Target, the twitching motility protein PilT from Hyphomicrobiales: MARLLDTHIFIALVEERFEDLPAAIRQEVESSNHDLYLSVASLWEISIKWRLGKLPLKSGIYDLPNAAKRAGITLLAINEHHALADVDPEPPTRDPFDRILLAQCLVENMKLITIDTALIDHPLSATASRP

Starting design, an 88-residue minibinder: VSRLLRGVPDVRAVLHLHILLVFAARYVEGRRAGDREATRGYRPEAYTRRPLRRFYRRYLRALRRRGLRRDPAARASAAAMRRLIALA

Folding the sequences together gives this model.
């Protein structure tokens, strides 16, 4: 199954905080049945926060793409279909980074791995509750 | 491509630790080569011997918990980590 990492999950991976994530999230990331993806939008969000001094990184920000690739994570570019997608149900967030990740999940037939309480119950979330 | 990690395969079950190994290898190699561009953006204090030894112990514990002590890819990564610590 294709899984898109949200930005927070990827930061946890690269900053030695993965083991602090909930067990269900760790299982989604570690499962050999999943193909893992990282959006260029997440790299952009990280870049902004790092330059503003709001994201301390031990690692070299310029090596994030290569480190992701070496870990078997596929980078996902943003295209016009992602940018224009109409996500239904309406995402419960105004954060443009979260919205583009959900749009990419819709268009590319993926589920989002997220711990964001606003998103975790969205149908495109990998951990969404079943009725 | 990191010279210290050449031929070291990915270990999917501990991919989060493999990512950290990639960063450490990149930084240590760049620092030893005097390559300021390669080390740009890194926090040097995170890549000295003491933090790298702590990371190595965490890596070995993670392998043990997952039953991967004898996995050839995991052993190759552990060997790379030992070389990295020696060079730090």
């Amino acid at each position: 199954m294709a899984r898109l990492l949200d930005t927070h999950i990827f930061i946890a991976l690269v900053e030695e905080r993965f083991e602090d994530l909930p067990a269900a999230i760790r299982q989604e990331v570690e499962s050999s049945n999943h193909d893992l993806y990282l959006s260029v939008a997440s790299l952009w969000e990280i870049s902004i926060k790092w330059r503003l001094g709001k994201l301390p990184l031990k690692s070299g920000i310029y090596d994030l793409p290569n480190a992701a690739k070496r870990a078997g994570i596929t980078l996902l570019a943003i295209n016009e279909h992602h940018a224009l997608a109409d996500v239904d149900p309406e995402p419960p967030t105004r954060d443009p980074f979260d919205r583009i990740l959900l749009a990419q999940c819709l268009v590319e037939n993926m589920k989002l791995i997220t711990i964001d309480t606003a998103l975790i119950d969205h149908p495109l979330s990998a951990t969404a509750s079943r009725p | 491509v990191s010279r210290l990690l050449r031929g070291v395969p990915d270990v999917r079950a501990v991919l989060h630790l493999h990512i950290l190994l990639v960063f450490a290898a990149r930084y240590v190699e760049g620092r030893r080569a005097g390559d300021r561009e390669a080390t740009r953006g890194y926090r040097p204090e995170a890549y000295t011997r003491r933090p790298l030894r702590r990371f190595y112990r965490r890596y070995l514990r993670a392998l043990r918990r997952r039953g991967l002590r004898r996995d050839p890819a995991a052993r190759a990564s552990a060997a790379a980590m030992r070389r990295l610590i020696a060079l730090a």

The site on PilT centred on a hydrophobic helical surface that included Leu13, Val14, Leu64, Ala67 and Ala71. Around it lay the acidic Glu16, Glu19, Glu30 and Asp63, and loops at Ser31 and from Pro56 to Gly60. The binder laid its first helix across this surface, reached the target loops with the loops on either side of that helix, and faced the glutamates with its second helix. All structures and binding effects here were computed, not measured at the bench. Each step made one or more swaps in the incumbent, the best design so far.

Step 1, p.Leu5Tyr + p.Arg40Phe, greatly reduced predicted binding, and the start remained the incumbent. Both positions lay in binder loops, where Leu5 had grazed target Arg70 and Arg40 had rested on target Tyr62. The variant could not be placed reliably on the target, and neither aromatic replacement could be blamed individually.

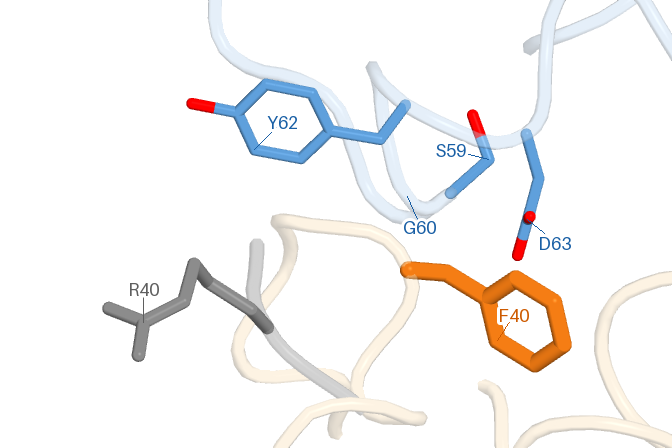
The p.Arg40Phe swap, overlaid on the earlier pose near target Tyr62 and Asp63, with the old side chain gray, the new one orange and target residues blue. Here and below, any dashes link polar atoms that lie close in one sampled model; some don't hold up in repeat predictions, and the text doesn't count them.

In step 2, p.Asp10Pro + p.Leu20Pro sent computed binding sharply up, and the variant became the incumbent. Loop position 10 still lay against target Ala71, and position 20 in the first helix against target Glu16. The gains appeared elsewhere: binder His16 reached target Glu19, binder His18 met target Ala71, and binder Tyr47 gained a hydrogen bond to target Ser59. Proline restricts the backbone and may have settled the helix into a better fit, though the two swaps were not tested apart.

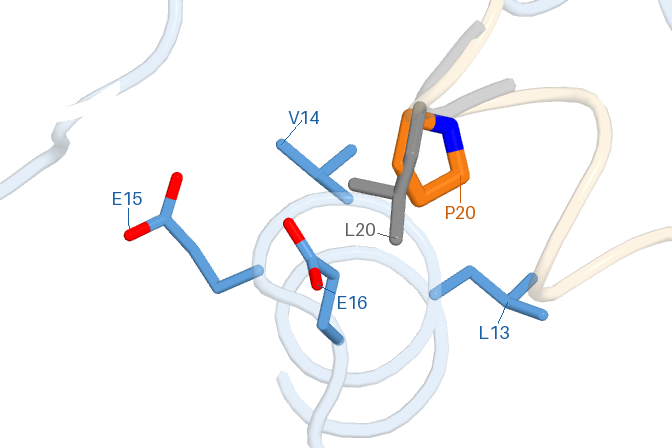
The p.Leu20Pro swap beside target Leu13, Val14 and Glu16.

Step 3 tried p.Val8Asp + p.Phe55Tyr, which was predicted to destabilize the complex and was dropped. Loop residue Val8 had brushed target Arg70, whereas aspartate found no lasting partner. Position 55, in the second helix, stayed against target Glu16. Binder Pro10 and His18 both left target Ala71, and binder Arg66 came near the like charge of target Arg26, so the cost may have been indirect.

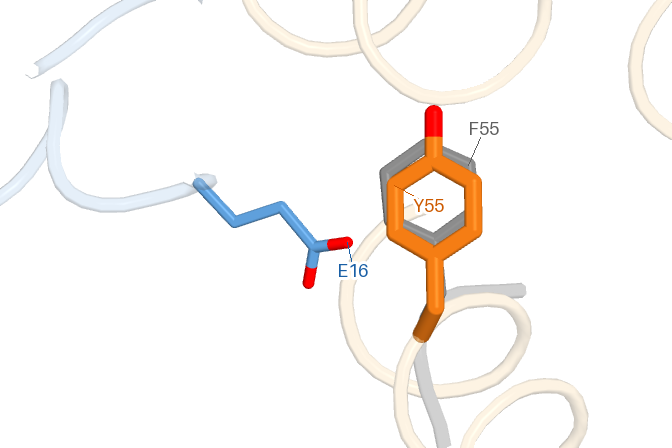
The p.Phe55Tyr swap next to target Glu16.

With p.Tyr42Trp in step 4, computed binding went far down and the incumbent stood. This loop tyrosine had lain against target Ser59, Gly60 and Asp63 and hydrogen-bonded to Asp63. Tryptophan lost that bond and the Gly60 contact. Binder Arg40 also left target Tyr62, and binder Tyr47 lost its hydrogen bonds to target Lys58 and Ser59. The larger ring, which lacks a hydroxyl, probably disturbed the fit of the surrounding loop.

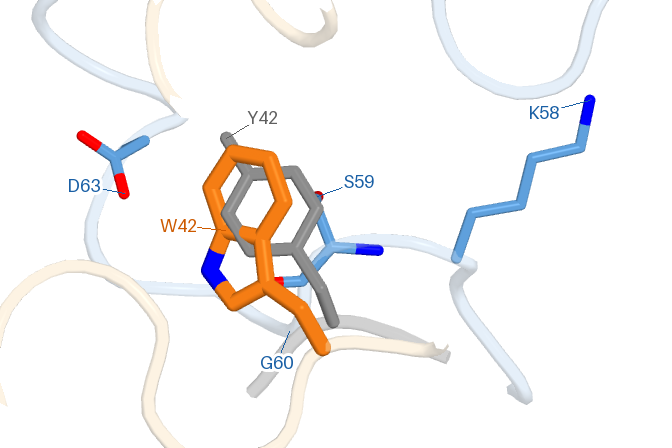
The p.Tyr42Trp swap among target Ser59, Gly60 and Asp63.

Step 5, p.His16Pro, strongly reduced predicted binding and was not kept. From the first helix, histidine had touched target Phe18 and Glu19 and hydrogen-bonded to the glutamate. Proline touched target Leu13 and Phe18 but had no donor to offer. The missing bond, strain in the helix, or both could have been responsible.

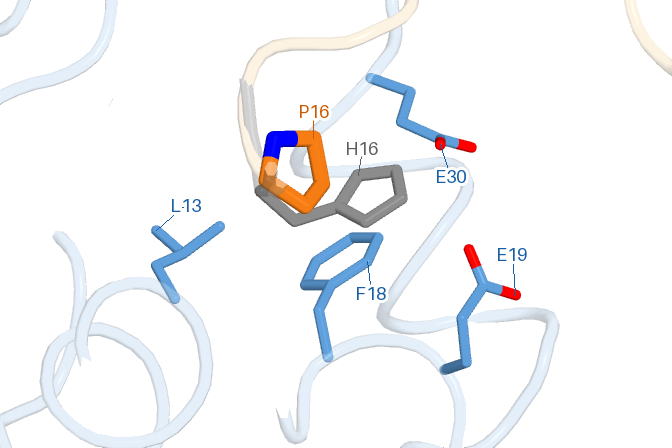
The p.His16Pro swap with target Leu13, Phe18 and Glu19.

In step 6, p.Arg12His lowered computed binding, so arginine stayed. From its loop, it had hydrogen-bonded to the backbone of target Ser31 and His34 and leaned on Leu36. Histidine lay along target Glu30 to Ser32 and kept only the bond to Ser31. It seemed too short to reach the strand residues beyond.

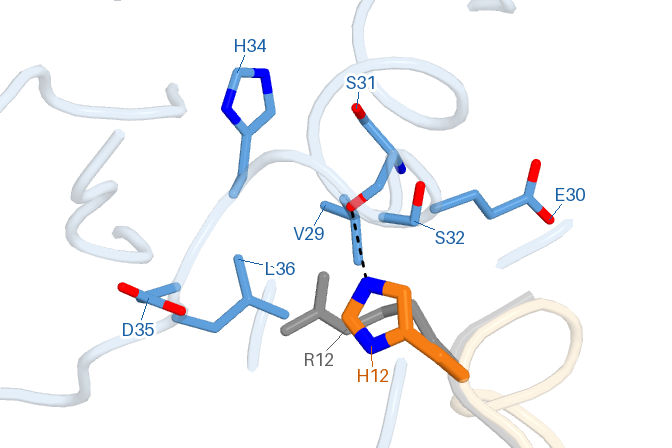
The p.Arg12His swap along target Val29 to Leu36.

Step 7 combined p.Leu15Glu + p.Tyr47His, was predicted to destabilize the complex severely, and was discarded. Leu15, in the first helix, had contacted target Ala71, while loop residue Tyr47 had lain along target Lys58 and hydrogen-bonded to its backbone and to Ser59. No dependable bound arrangement emerged. A charge beside a hydrophobic patch and a shorter ring in the loop were both plausible causes.

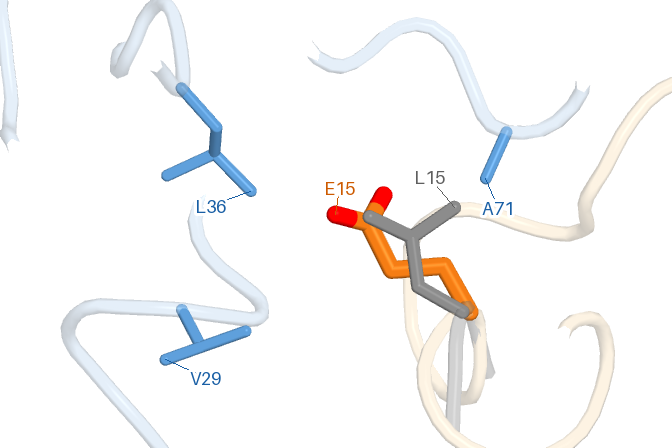
The p.Leu15Glu swap, overlaid on the earlier pose near target Val29, Leu36 and Ala71.

Step 8, p.Phe23Leu, greatly improved predicted binding and was carried forward. At this first-helix position, leucine gave up target Val14 but kept Ser59, Asp63, Leu64 and Ala67. Binder Ile19 gained target Ala67, and binder Gly41 formed a backbone-to-backbone hydrogen bond with target Gly60. The smaller hydrophobic side chain may have let the binder sit closer. That apparently outweighed the contacts lost by binder His16 and Tyr42, and the lost bond from binder Tyr47 to target Lys58.

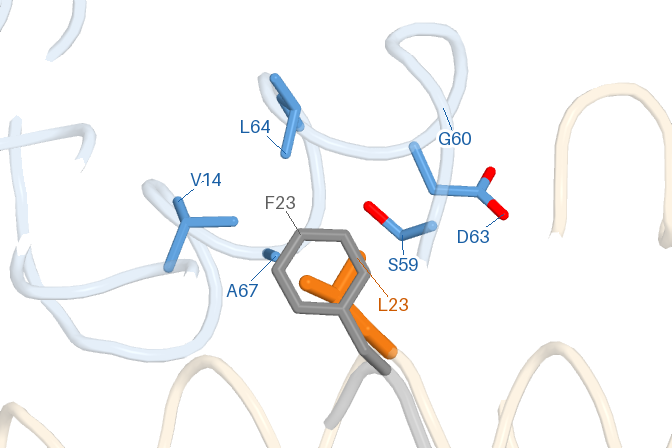
The p.Phe23Leu swap among target Val14, Ser59, Asp63, Leu64 and Ala67.

In step 9, p.Arg40Phe + p.Arg66Asn drove computed binding steeply down, leaving the incumbent in place. Loop residue Arg40 had touched and hydrogen-bonded to target Tyr62, and Arg66 in the second helix had formed salt bridges with target Glu19 and Glu30. The variant's placement was too uncertain to read. Both pairs containing p.Arg40Phe had fared badly, which cast suspicion on that swap without isolating it.

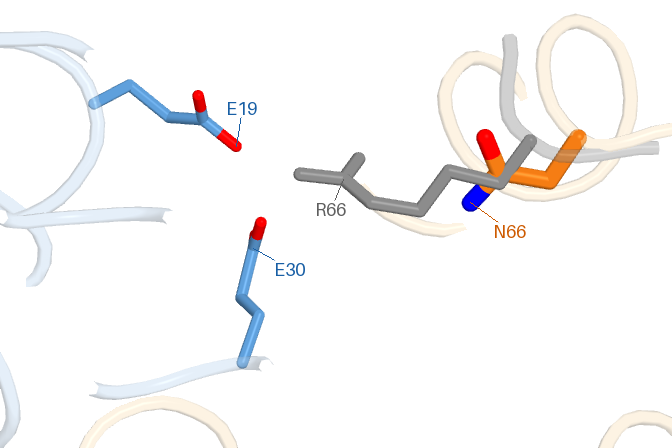
The p.Arg66Asn swap, overlaid on the earlier pose near target Glu19 and Glu30.

Step 10, p.Arg12Gln + p.Gly41Leu, reduced predicted binding by a wide margin and was set aside. Arg12 had bonded to the backbone of target Ser31 and His34, and Gly41, in another loop, to that of target Gly60. No trustworthy complex was obtained. Glutamine has less reach than arginine, and leucine cannot readily adopt some of glycine's backbone shapes, so either might have mattered.

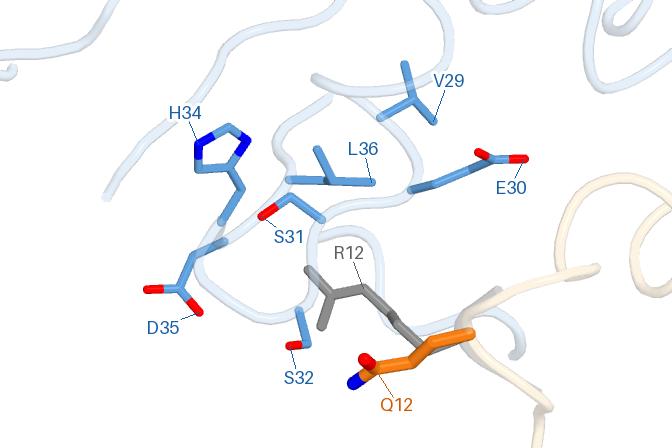
The p.Arg12Gln swap, overlaid on the earlier pose near target Ser31, His34 and Leu36.

Step 11 introduced p.Arg43Glu + p.Phe55Lys, which was predicted to destabilize the complex and was not retained. Loop position 43 kept its backbone bond and contact with target Lys58 but lost Pro56, while binder Lys55 added a salt bridge to target Glu16. Binder His16 and Tyr42 regained contacts, but those made by Ile19 and Gly41 in step 8 disappeared. The new charge pair evidently did not make up for the other changes.

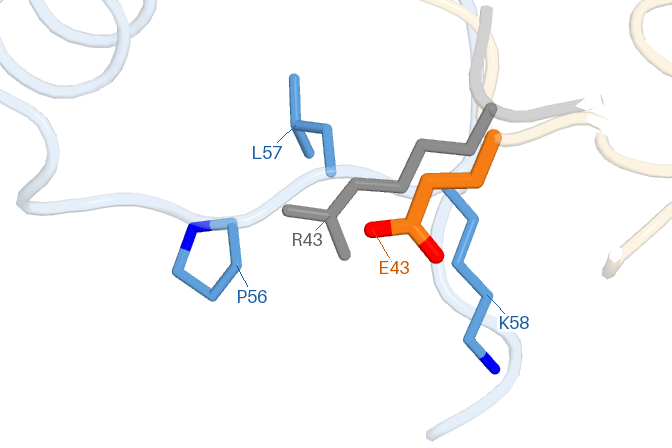
The p.Arg43Glu swap beside target Pro56, Leu57 and Lys58.

With p.Leu17Phe + p.Arg66His in step 12, computed binding went up, giving a new incumbent. In the first helix, Leu17 had had no regular partner, and phenylalanine only skimmed target Glu19. Position 66 traded its salt bridges with target Glu19 and Glu30 for a faint touch on Glu30. Binder His16 recovered target Glu19, while binder Leu15 left target Ile73. These contacts did not readily explain the gain.

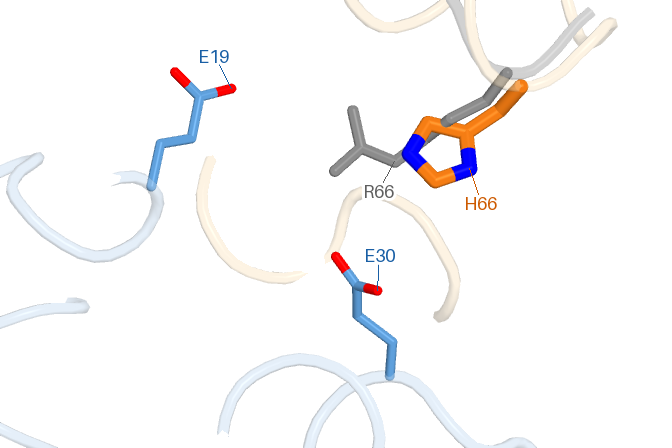
The p.Arg66His swap facing target Glu19 and Glu30.

Step 13, p.Leu15Trp + p.Arg65His, left predicted binding essentially unchanged, and the incumbent held. Where leucine had touched target Ala71, tryptophan also covered Leu13, Val29, Leu36 and Ile73 and hydrogen-bonded to the Val29 backbone. However, position 65 in the second helix lost its salt bridge to target Glu19, and binder Leu5 and Arg12 lost their hydrogen bonds. Gains and losses may have cancelled.

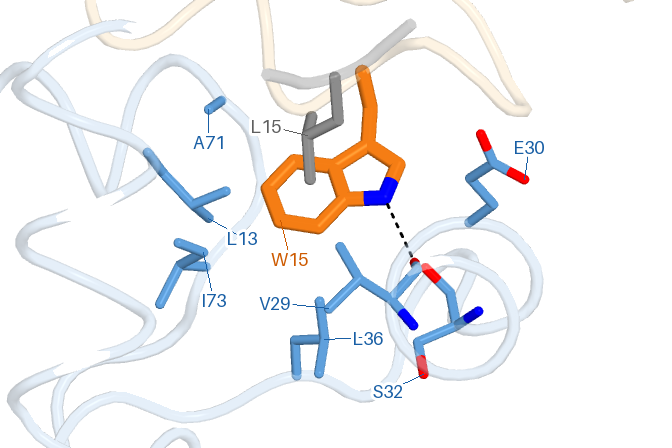
The p.Leu15Trp swap among target Leu13, Val29, Leu36, Ala71 and Ile73.

In step 14, p.Phe55Arg kept computed binding about level and was not adopted. Arginine lay against target Glu16 as phenylalanine had and added a salt bridge, perhaps worth little because binder Arg58 already paired with that glutamate. Since a positive charge was tolerated here, p.Arg43Glu became the likelier, though unproven, cause of the decline in step 11.

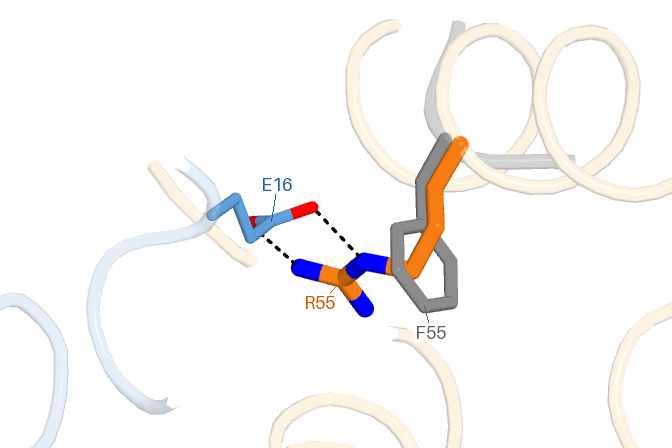
The p.Phe55Arg swap next to target Glu16.

Step 15, p.Tyr42Glu, reduced predicted binding, so tyrosine stayed. Glutamate left target Ser59 and Asp63 for Pro56 and hydrogen-bonded to the backbone of Leu57 and Lys58. The bond between binder Gly41 and target Gly60 was lost. Repulsion from target Asp63 may have displaced the loop, and, as with tryptophan, the hydrogen bond to that aspartate was gone.

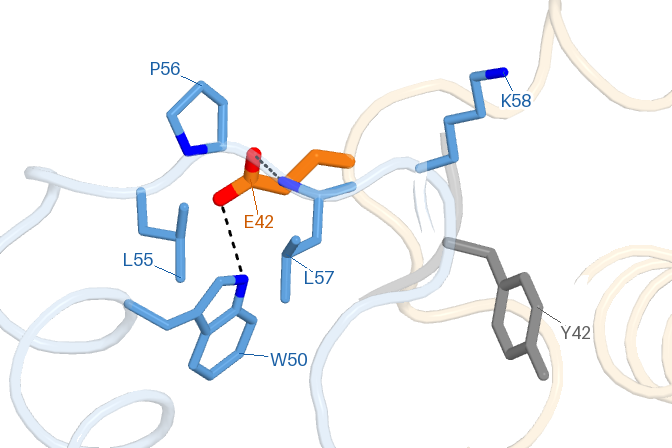
The p.Tyr42Glu swap near target Pro56, Leu57 and Lys58, with the old binder overlaid on the new pose.

Step 16 tested p.Tyr47Glu, which was predicted to destabilize the complex greatly and was rejected. The loop tyrosine had rested along target Lys58, whereas glutamate hardly reached it despite the opposite charge. A ring lying against the lysine's hydrocarbon stem appeared to matter more than charge complementarity.

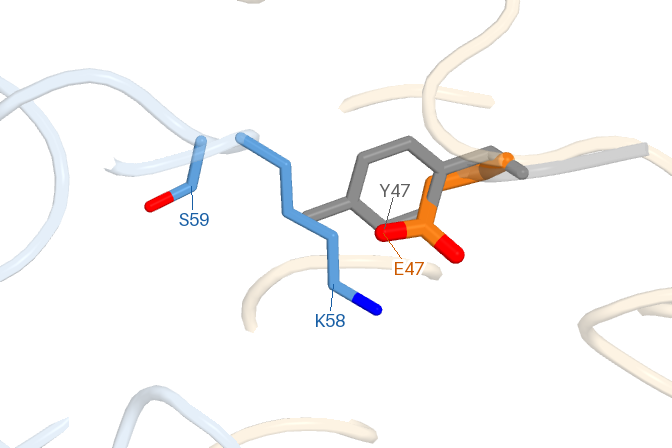
The p.Tyr47Glu swap beside target Lys58 and Ser59.

After p.Arg65Lys in step 17, predicted binding was about the same, and the incumbent was kept. Arginine had formed a salt bridge from the second helix to target Glu19, while lysine made no persistent contact. That bridge therefore seemed to contribute little.

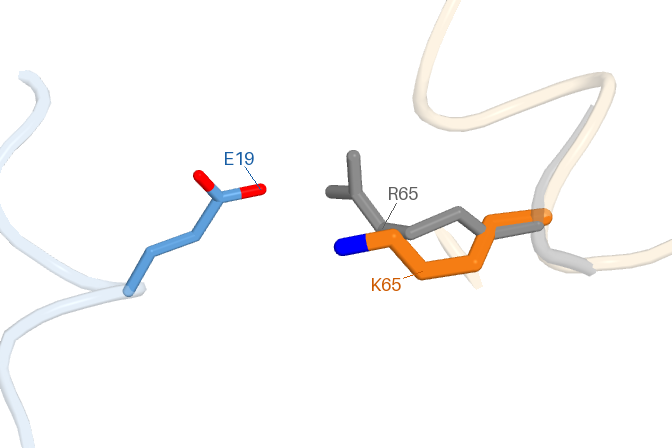
The p.Arg65Lys swap near target Glu19.

The best design was the incumbent from step 12, with predicted binding greatly improved over the start. It carried p.Asp10Pro + p.Leu17Phe + p.Leu20Pro + p.Phe23Leu + p.Arg66His.

Its sequence: VSRLLRGVPPVRAVLHFHIPLVLAARYVEGRRAGDREATRGYRPEAYTRRPLRRFYRRYLRALRRHGLRRDPAARASAAAMRRLIALA

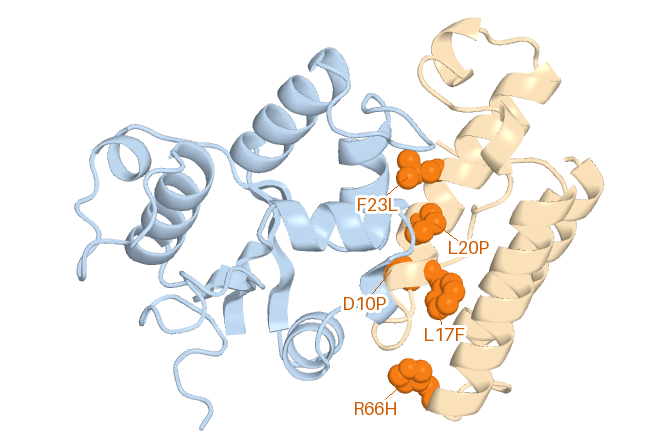
The whole final complex, with the target pale blue, the binder pale orange and the side chains that differ from the start as orange spheres.

Overall, the predictions favored a first helix that presented aliphatic side chains to PilT's hydrophobic surface, through binder Leu15, Ile19, Val22 and Leu23. Leucine did much better than phenylalanine at 23, and histidine, which bonded to target Glu19, much better than proline at 16. Prolines at binder positions 10 and 20 were favored as a pair, as were Phe17 and His66.

In the binder's loops, the predictions favored a long hydrogen-bond donor, arginine, at 12 to reach the target backbone around Ser31 and His34. They also favored tyrosine at 42 to bond with target Asp63, and tyrosine at 47 to lie along target Lys58. Binder Arg40, Gly41 and Arg43 looked worth keeping, though that evidence came only from paired swaps.

The changes to avoid were glutamate at either of those tyrosines, tryptophan at 42, proline at 16 and a shorter side chain at 12. Adding a salt bridge at 55 or removing one at 65 made little difference, so computed binding seemed to depend more on the fit of the first helix and its flanking loops than on matching the target's peripheral charges.